Designing a minibinder against type II secretion system protein N

The target is type II secretion system protein N from Gammaproteobacteria.

Target sequence: MDINQLQVKDQVCASLIGNASWLDAKLQPPVGSWLDLQHFHANLSCENQQPVLITDPANILALDVRATVNAAGKLQVSGTLKPAAELPAEVHQAMQFVGAPDAEGRYRLNF

Starting binder sequence: NNKNKLFFLAFLYSFFKKALRRLEEEDDEDSEEKRRVLSSFLSAFERELEEEDPEEARRFLSYFSSSS

Structure prediction before any mutation:
């Protein structure tokens, strides 16, 4: 419990080491079949009192993303994903919602 | 390209929202800081979604779900 009254209004994150998960995730586009995305896991931590989330890349999309919220409350996201080539064609077709891959098949995220 | 960013923001928002809902079912001593962190991400994602295209964002959010 962190109850520092001197800096109460902007404190979000002090010493967190934790995890979060999204189990049985599904993507159901407006046309076509739904896609089973299975499970996603992430680690939560604090860096300079700012929240940080880093995904566990052991998922069907190899989603490897770092997300932070800075002191101004602004979201910052960077990372990559690369669905394994042996996954069903439906997975690869769904990746067009993310953007175009690079020459090595990775989809980069930075915003 | 804005639609691709918006789709991915909706995906991450869904991730954090589902993680927060699951966390509310687990009442332990670490969960309060986790809840604040996840809520901070949710607020930041909501602001980005509203700034880009809130109607399209709502549409993308409807694509993601969990089954029990």
């Amino acid at each position: 419990m962190d109850i520092n009254q001197l800096q109460v209004k902007d404190q979000v994150c002090a010493s967190l080491i934790g995890n979060a998960s999204w189990l049985d995730a599904k993507l159901q586009p407006p046309v076509g079949s739904w896609l089973d995305l299975q499970h996603f896991h992430a680690n939560l931590s604090c860096e300079n009192q700012q929240p940080v989330l880093i995904t566990d890349p052991a998922n069907i999309l190899a989603l490897d993303v770092r997300a932070t919220v800075n002191a101004a409350g602004k979201l910052q996201v960077s990372g990559t994903l690369k669905p394994a080539a042996e996954l069903p064609a439906e997975v690869h077709q769904a990746m067009q919602f993310v953007g175009a891959p690079d020459a090595e098949g990775r989809y980069r995220l930075n915003f | 390209n804005n639609k691709n960013k918006l789709f991915f923001l909706a995906f991450l928002y869904s991730f954090f929202k589902k993680a927060l809902r699951r966390l509310e079912e687990e009442d332990d001593e670490d969960s309060e800081e986790k809840r604040r962190v996840l809520s901070s991400f949710l607020s930041a994602f909501e602001r980005e979604l509203e700034e880009e295209d809130p109607e399209e964002a709502r549409r993308f959010l409807s694509y993601f779900s969990s089954s029990s």

Nothing here was measured in the laboratory: all structures and effects on binding are computational predictions.

The starting binder is the initial template, the design to beat. What does the swap A44→P in its second helix do?

Prediction: The swap is predicted to be harmful. The binder's A44 rests against target V69 and L75, and with proline there the complex can no longer be modelled with confidence. Proline lacks the backbone NH that a helix needs for hydrogen bonding, so it probably distorts this stretch. The template keeps alanine.

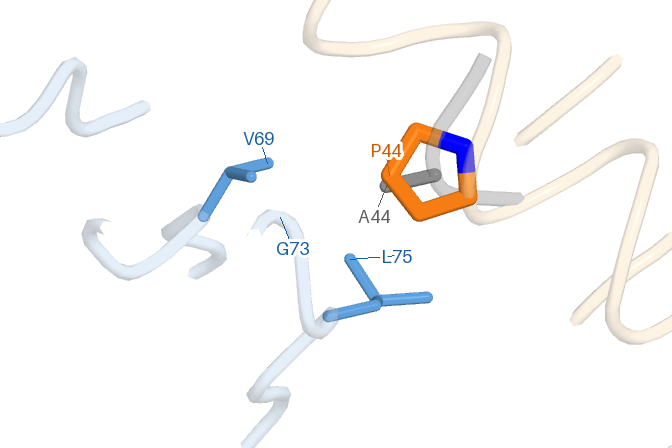
The A44→P swap near target V69, G73 and L75, with the old side chain gray, the new one orange and target residues blue. Throughout, dashed lines are the polar contacts of just the one model drawn; the text goes by what most predictions agree on, which may be fewer bonds.

How does a design with F41→Q, in the same helix, fare?

Prediction: Glutamine is predicted to diminish binding. The binder's F41 lies on a largely hydrophobic patch formed by target P51, V52, L53, A67, T68, V69 and L75, while the variant finds no reliable binding position. A slimmer, polar side chain is probably a poor substitute for the broad ring, and phenylalanine stays.

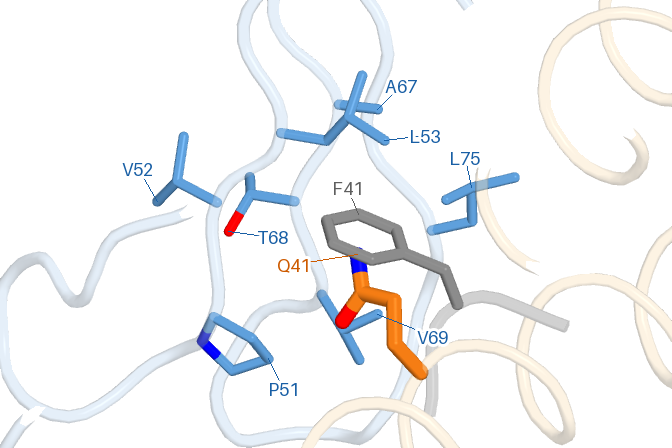
F41→Q with target P51, V52, L53, A67, T68, V69 and L75.

What follows from D27→G, in the loop between the binder's first two helices?

Prediction: The swap is predicted to be harmless, with no clear benefit either. Neither aspartate nor glycine makes lasting contact with the target, which may explain the tolerance. Elsewhere, binder F8 picks up contacts with target L81 and V98, but the design comes out about level and the template is unchanged.

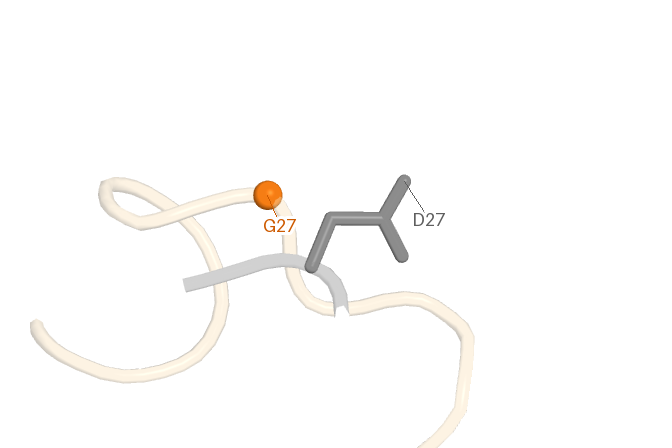
D27→G, with no target residue close enough to be drawn.

What happens when F11→Y adds a hydroxyl to a ring in the first helix?

Prediction: The predicted effect is negative. The binder's F11 nestles among target W22, F40 and L63, and the tyrosine design yields no trustworthy complex. The likely difficulty is that a hydroxyl needs both extra room and a hydrogen-bonding partner, which this nonpolar site may not offer. F11 is retained.

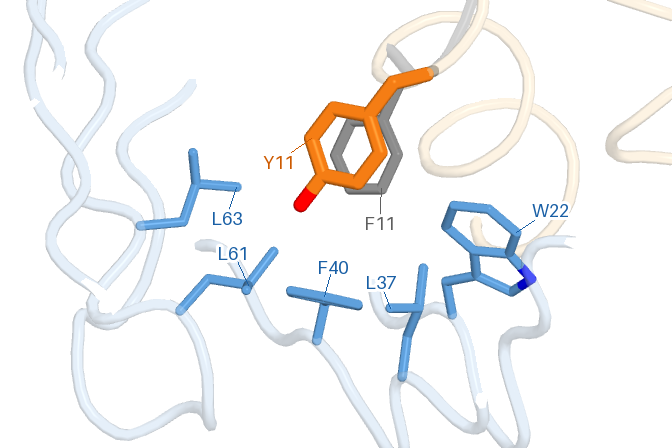
F11→Y, laid onto the template's pose, with target W22, L37, F40, L61 and L63.

How does E33→Y, in the second helix, affect the design?

Prediction: Tyrosine is predicted to be harmful here. The binder's E33 hydrogen-bonds to the backbone of target A14, S15 and L16 and also leans on L16. After the swap, how the binder sits becomes uncertain. A carboxylate can accept hydrogen bonds from several backbone NH groups in a loop, an arrangement that a bulky ring probably cannot copy. The template keeps E33.

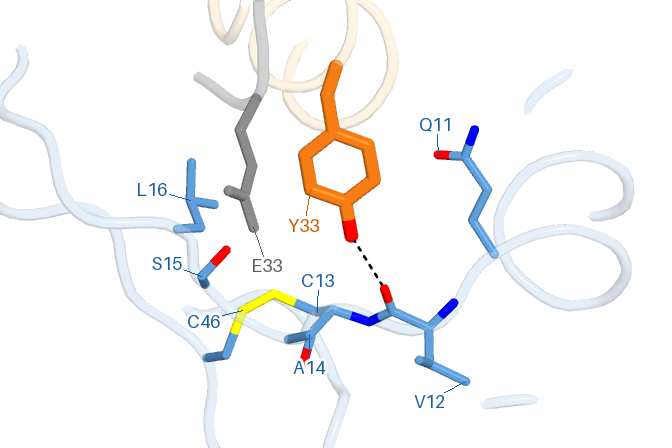
E33→Y beside target Q11 through L16 and C46.

What does L12→M do in the first helix?

Prediction: This swap is predicted to boost binding. The binder's L12 touches target V77, whereas methionine only grazes target L53 and L63. Binder F8 now reaches V77 instead, and binder N4 gains a backbone-to-backbone hydrogen bond with target V98. Since methionine itself makes so little contact, the benefit may come from a flexible, unbranched side chain letting the helix settle differently. This design becomes the template.

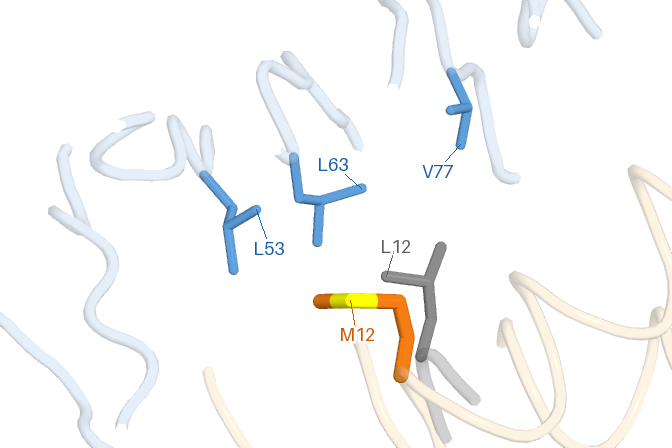
L12→M with target L53, L63 and V77.

With M12 in place, what is the effect of N4→T at the start of the first helix?

Prediction: Threonine is predicted to be helpful. The binder's N4 touches target V98, shares a backbone hydrogen bond with it, and bonds to the backbone of target G99. T4 keeps the V98 contacts, trades the G99 bond for another to the V98 backbone, and reaches target L109. Binder K3 also gains contact with target F97, and binder F16 with target L44. Threonine's hydroxyl and methyl groups plausibly suit a spot where open backbone lies beside hydrophobic side chains. T4 joins the template.

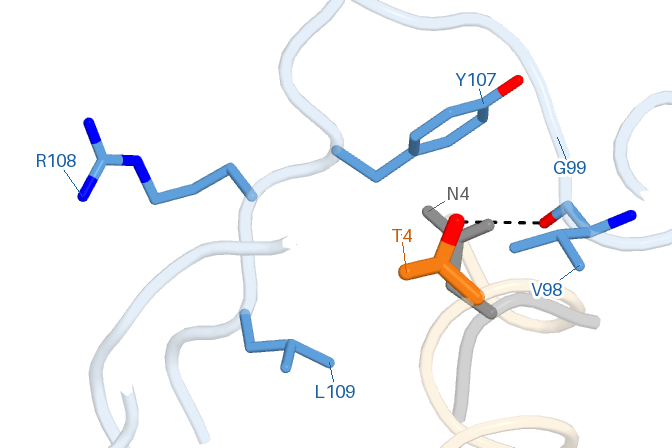
N4→T with target V98, G99, Y107, R108 and L109.

How does the design respond to V37→I, which adds one carbon in the second helix?

Prediction: The predicted effect is negative. Valine and isoleucine both touch target C13, L16 and P51, so the added bulk reaches nothing new. Meanwhile, the neighboring binder residue R36 loses its contact with target V12 and its hydrogen bond to that residue's backbone. The larger side chain may nudge the target loop away from the helix. Valine stays.

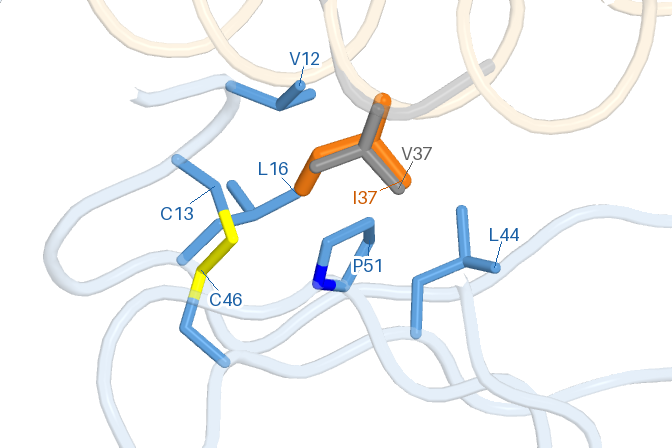
V37→I with target V12, C13, L16, L44, C46 and P51.

What comes of F41→L, which puts an aliphatic side chain in place of the ring?

Prediction: Leucine is predicted to diminish binding sharply. Of the wide target patch that binder F41 covers, from P51 to L75, leucine retains only L53. Farther away, binder K3 loses target F97 and V98, and binder F8 loses target L63. Together with the glutamine design, this suggests that the site needs the ring's size and flat shape, and that being hydrophobic is not enough. F41 remains.

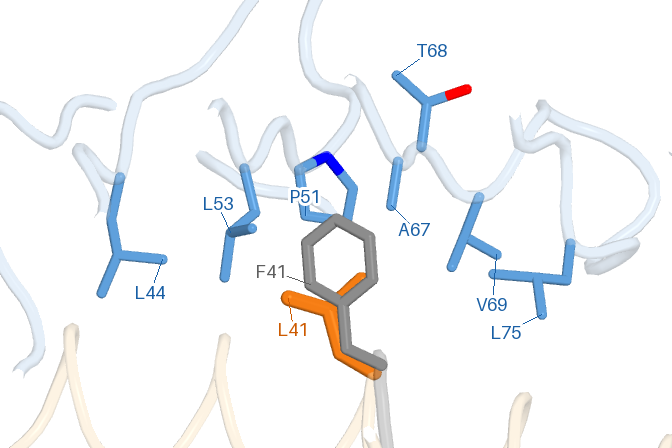
F41→L with target L44, P51, L53, A67, T68, V69 and L75.

What does Y63→H do in the binder's third helix?

Prediction: The swap is predicted to be very harmful. The binder's Y63 lies along target L27, Q28 and P30, with a backbone-to-backbone hydrogen bond to Q28. The histidine design has no dependable placement on the target. Histidine could in principle make the same backbone bond, so the loss more likely reflects its smaller, more polar ring. The template keeps tyrosine.

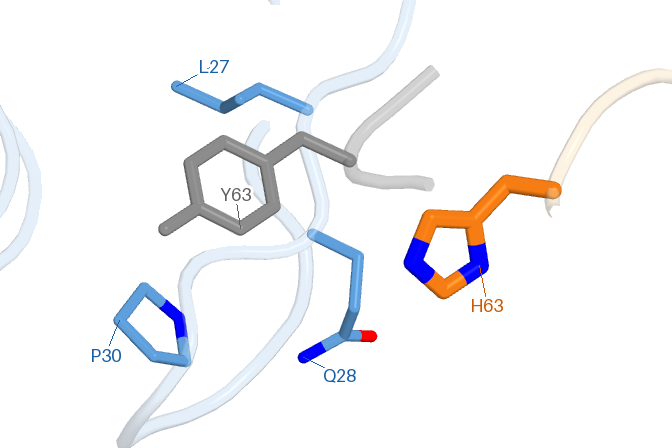
Y63→H, laid onto the template's pose, with target L27, Q28 and P30.

How does a design carrying E33→W in the second helix compare with the template?

Prediction: The predicted effect is strongly negative. Binder E33 touches target C13 and L16 and bonds to the backbone of A14, S15 and L16, but tryptophan gives all this up and meets only target V12. Binder F16 and K34 both lose target L44, and K34 loses its bond to the backbone of target N19. As with tyrosine, a large ring seems unable to replace the carboxylate, so E33 stays.

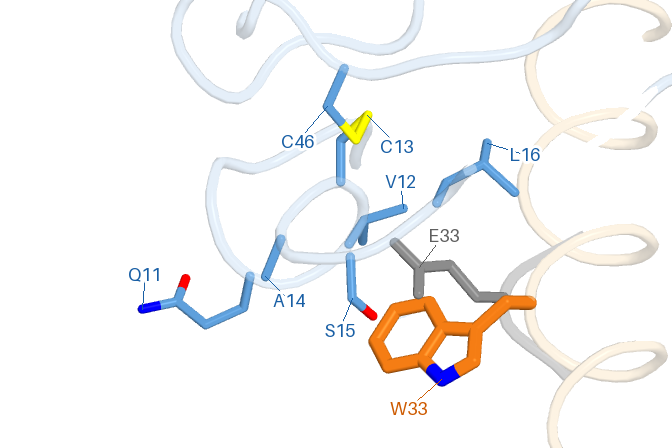
E33→W beside target Q11 through L16 and C46.

What is the result of Y63→S, which places a small polar residue in the third helix?

Prediction: Serine is predicted to diminish binding greatly. Where tyrosine rests against target L27, Q28 and P30, serine offers almost no surface, and the modelled complex is again unreliable. Both replacements at this position suggest that a large ring holds the binder against this stretch of the target. Y63 is kept.

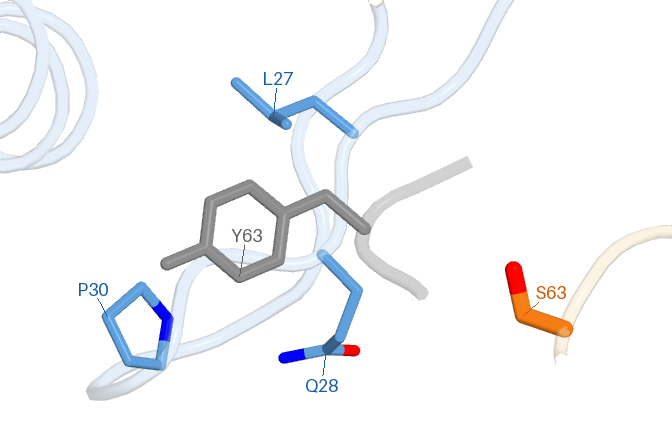
Y63→S, laid onto the template's pose, with target L27, Q28 and P30.

What about S68→Q, at the binder's C-terminus?

Prediction: Glutamine is predicted to be helpful. The binder's S68 only brushes target L23 and D24, and Q68 has no persistent contact with the target at all. The contacts therefore do not explain the gain. The swap is carried into the template alongside T4 and M12.

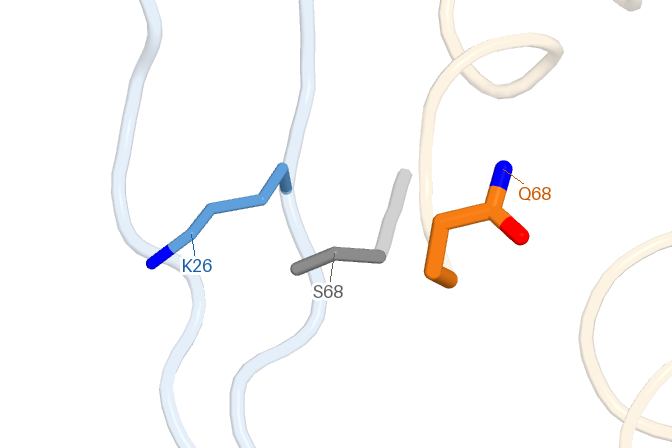
S68→Q near target K26.

How does E33→F, in the second helix, play out?

Prediction: This design is predicted to bind far more weakly than the template. Glutamate's hydrogen bonds to the backbone of target A14, S15 and L16 vanish, and phenylalanine merely skims target Q11, V12 and L16. Binder K34 again loses target N19 and L44, and binder F7 loses target M95. Every aromatic residue tried here fares worse, which points to a need for glutamate's hydrogen bonding, its slimmer shape, or both. E33 remains.

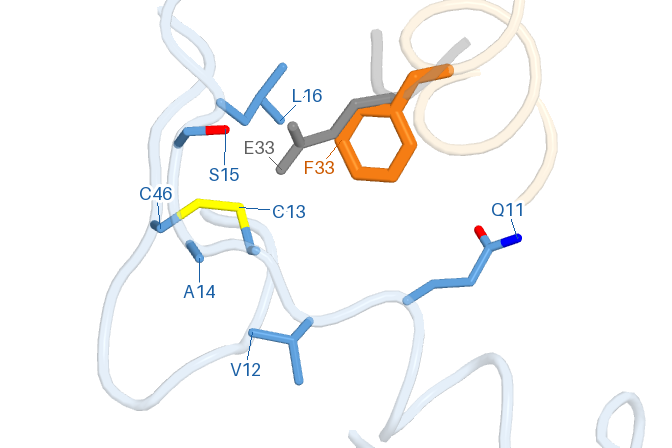
E33→F beside target Q11 through L16 and C46.

What does F8→Y change in the first helix?

Prediction: The swap is predicted to be very harmful. Binder F8 sits among target L63, V65, V77, L109 and F111. Tyrosine keeps V65 and L109 but shifts toward target G79, T80 and L81, hydrogen-bonding to their backbone and that of target Y107. Binder K5, M12 and R22 gain contacts too, yet binder T4 loses its packing against target V98 and L109, and binder F7 loses target L61. Satisfying the hydroxyl may pull the helix out of its hydrophobic seat, at a cost the new bonds do not repay. Phenylalanine stays.

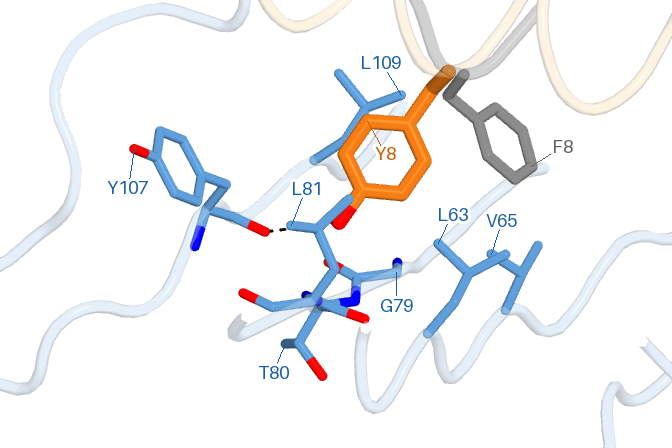
F8→Y with target L63, V65, G79, T80, L81, Y107 and L109.

What is the effect of K3→L, near the binder's N-terminus?

Prediction: Leucine is predicted to diminish binding. It touches target F97 and V98 just as lysine does, but binder T4 loses target L109 and binder F7 loses target L61 and M95. Lysine's long hydrocarbon stem may already supply the nonpolar contact needed, while branched leucine may shift the end of the helix. The template keeps K3.

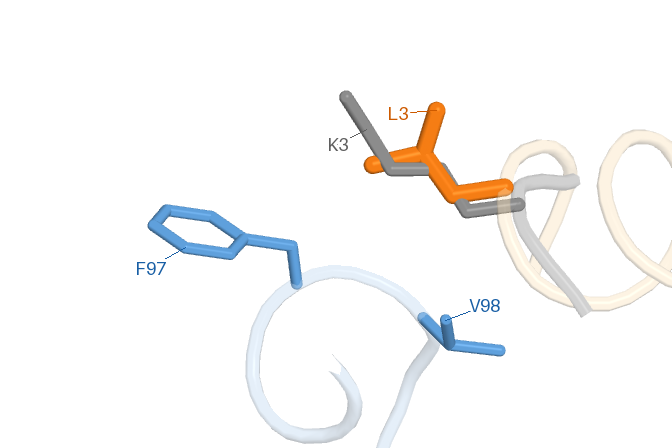
K3→L with target F97 and V98.

How does the design fare with F7→Y in the first helix?

Prediction: The predicted effect is large and negative. Binder F7 fits against target L61, L81 and M95, whereas tyrosine holds no stable contact with the target. Binder T4 also loses its hydrogen bonds to target V98 and its contact with target L109. The hydroxyl is probably unwelcome in this nonpolar pocket and unseats the start of the helix. F7 is retained.

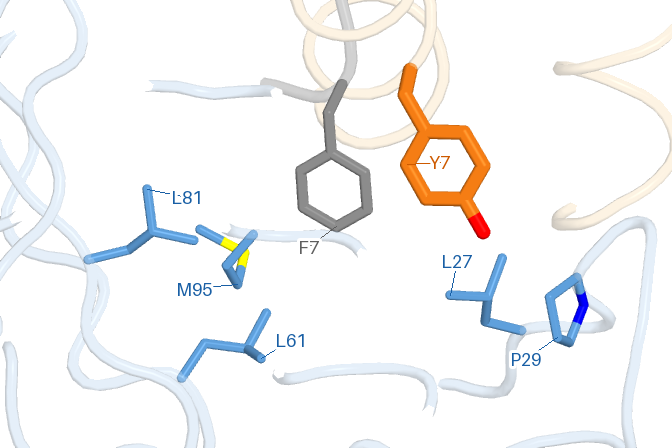
F7→Y with target L27, P29, L61, L81 and M95.

The best design overall carries N4→T + L12→M + S68→Q. It is predicted to bind far better than the starting binder, and its interface is modelled with confidence.

Final binder sequence: NNKTKLFFLAFMYSFFKKALRRLEEEDDEDSEEKRRVLSSFLSAFERELEEEDPEEARRFLSYFSSSQ

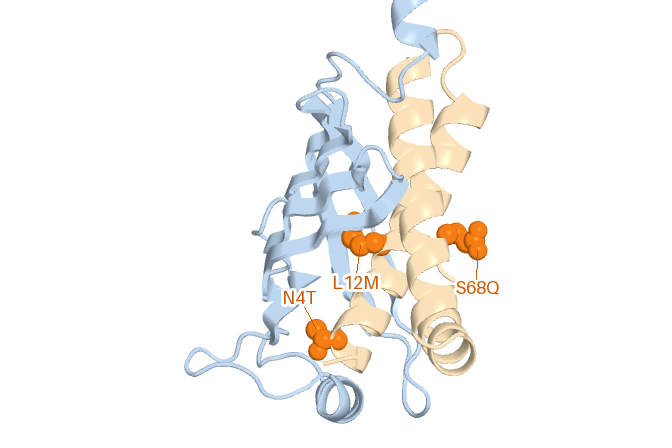
The whole final complex, with the target pale blue, the binder pale orange and the side chains that differ from the start as orange spheres.

So what does this target want from a binder? Along the first helix, the predictions favor phenylalanine at binder positions 7, 8 and 11, facing hydrophobic target residues such as L61, L63, V77 and F40. Flexible methionine is preferred to leucine at position 12. At the start of that helix, they favor lysine at position 3 and threonine at position 4, which hydrogen-bonds to target V98. Binder F15 also lies against target W22, F40 and A42, though it was never varied.

In the second helix, the predictions favor glutamate at position 33 to grip the backbone of target A14 to L16, compact valine at 37, and a broad phenylalanine ring at 41 to cover the patch around target L53 and V69. The salt bridge from binder E48 to target K74 is present but untested. The third helix does best with tyrosine at 63, against target Q28 and P30. Glutamine is favored at 68 for no evident reason, while loop position 27 tolerates glycine.

The predictions argue against adding a hydroxyl to the rings at binder positions 7, 8 or 11, placing an aromatic residue at 33, shrinking the side chain at 41 or 63, using leucine at 3 or isoleucine at 37, and putting proline into the helix at 44.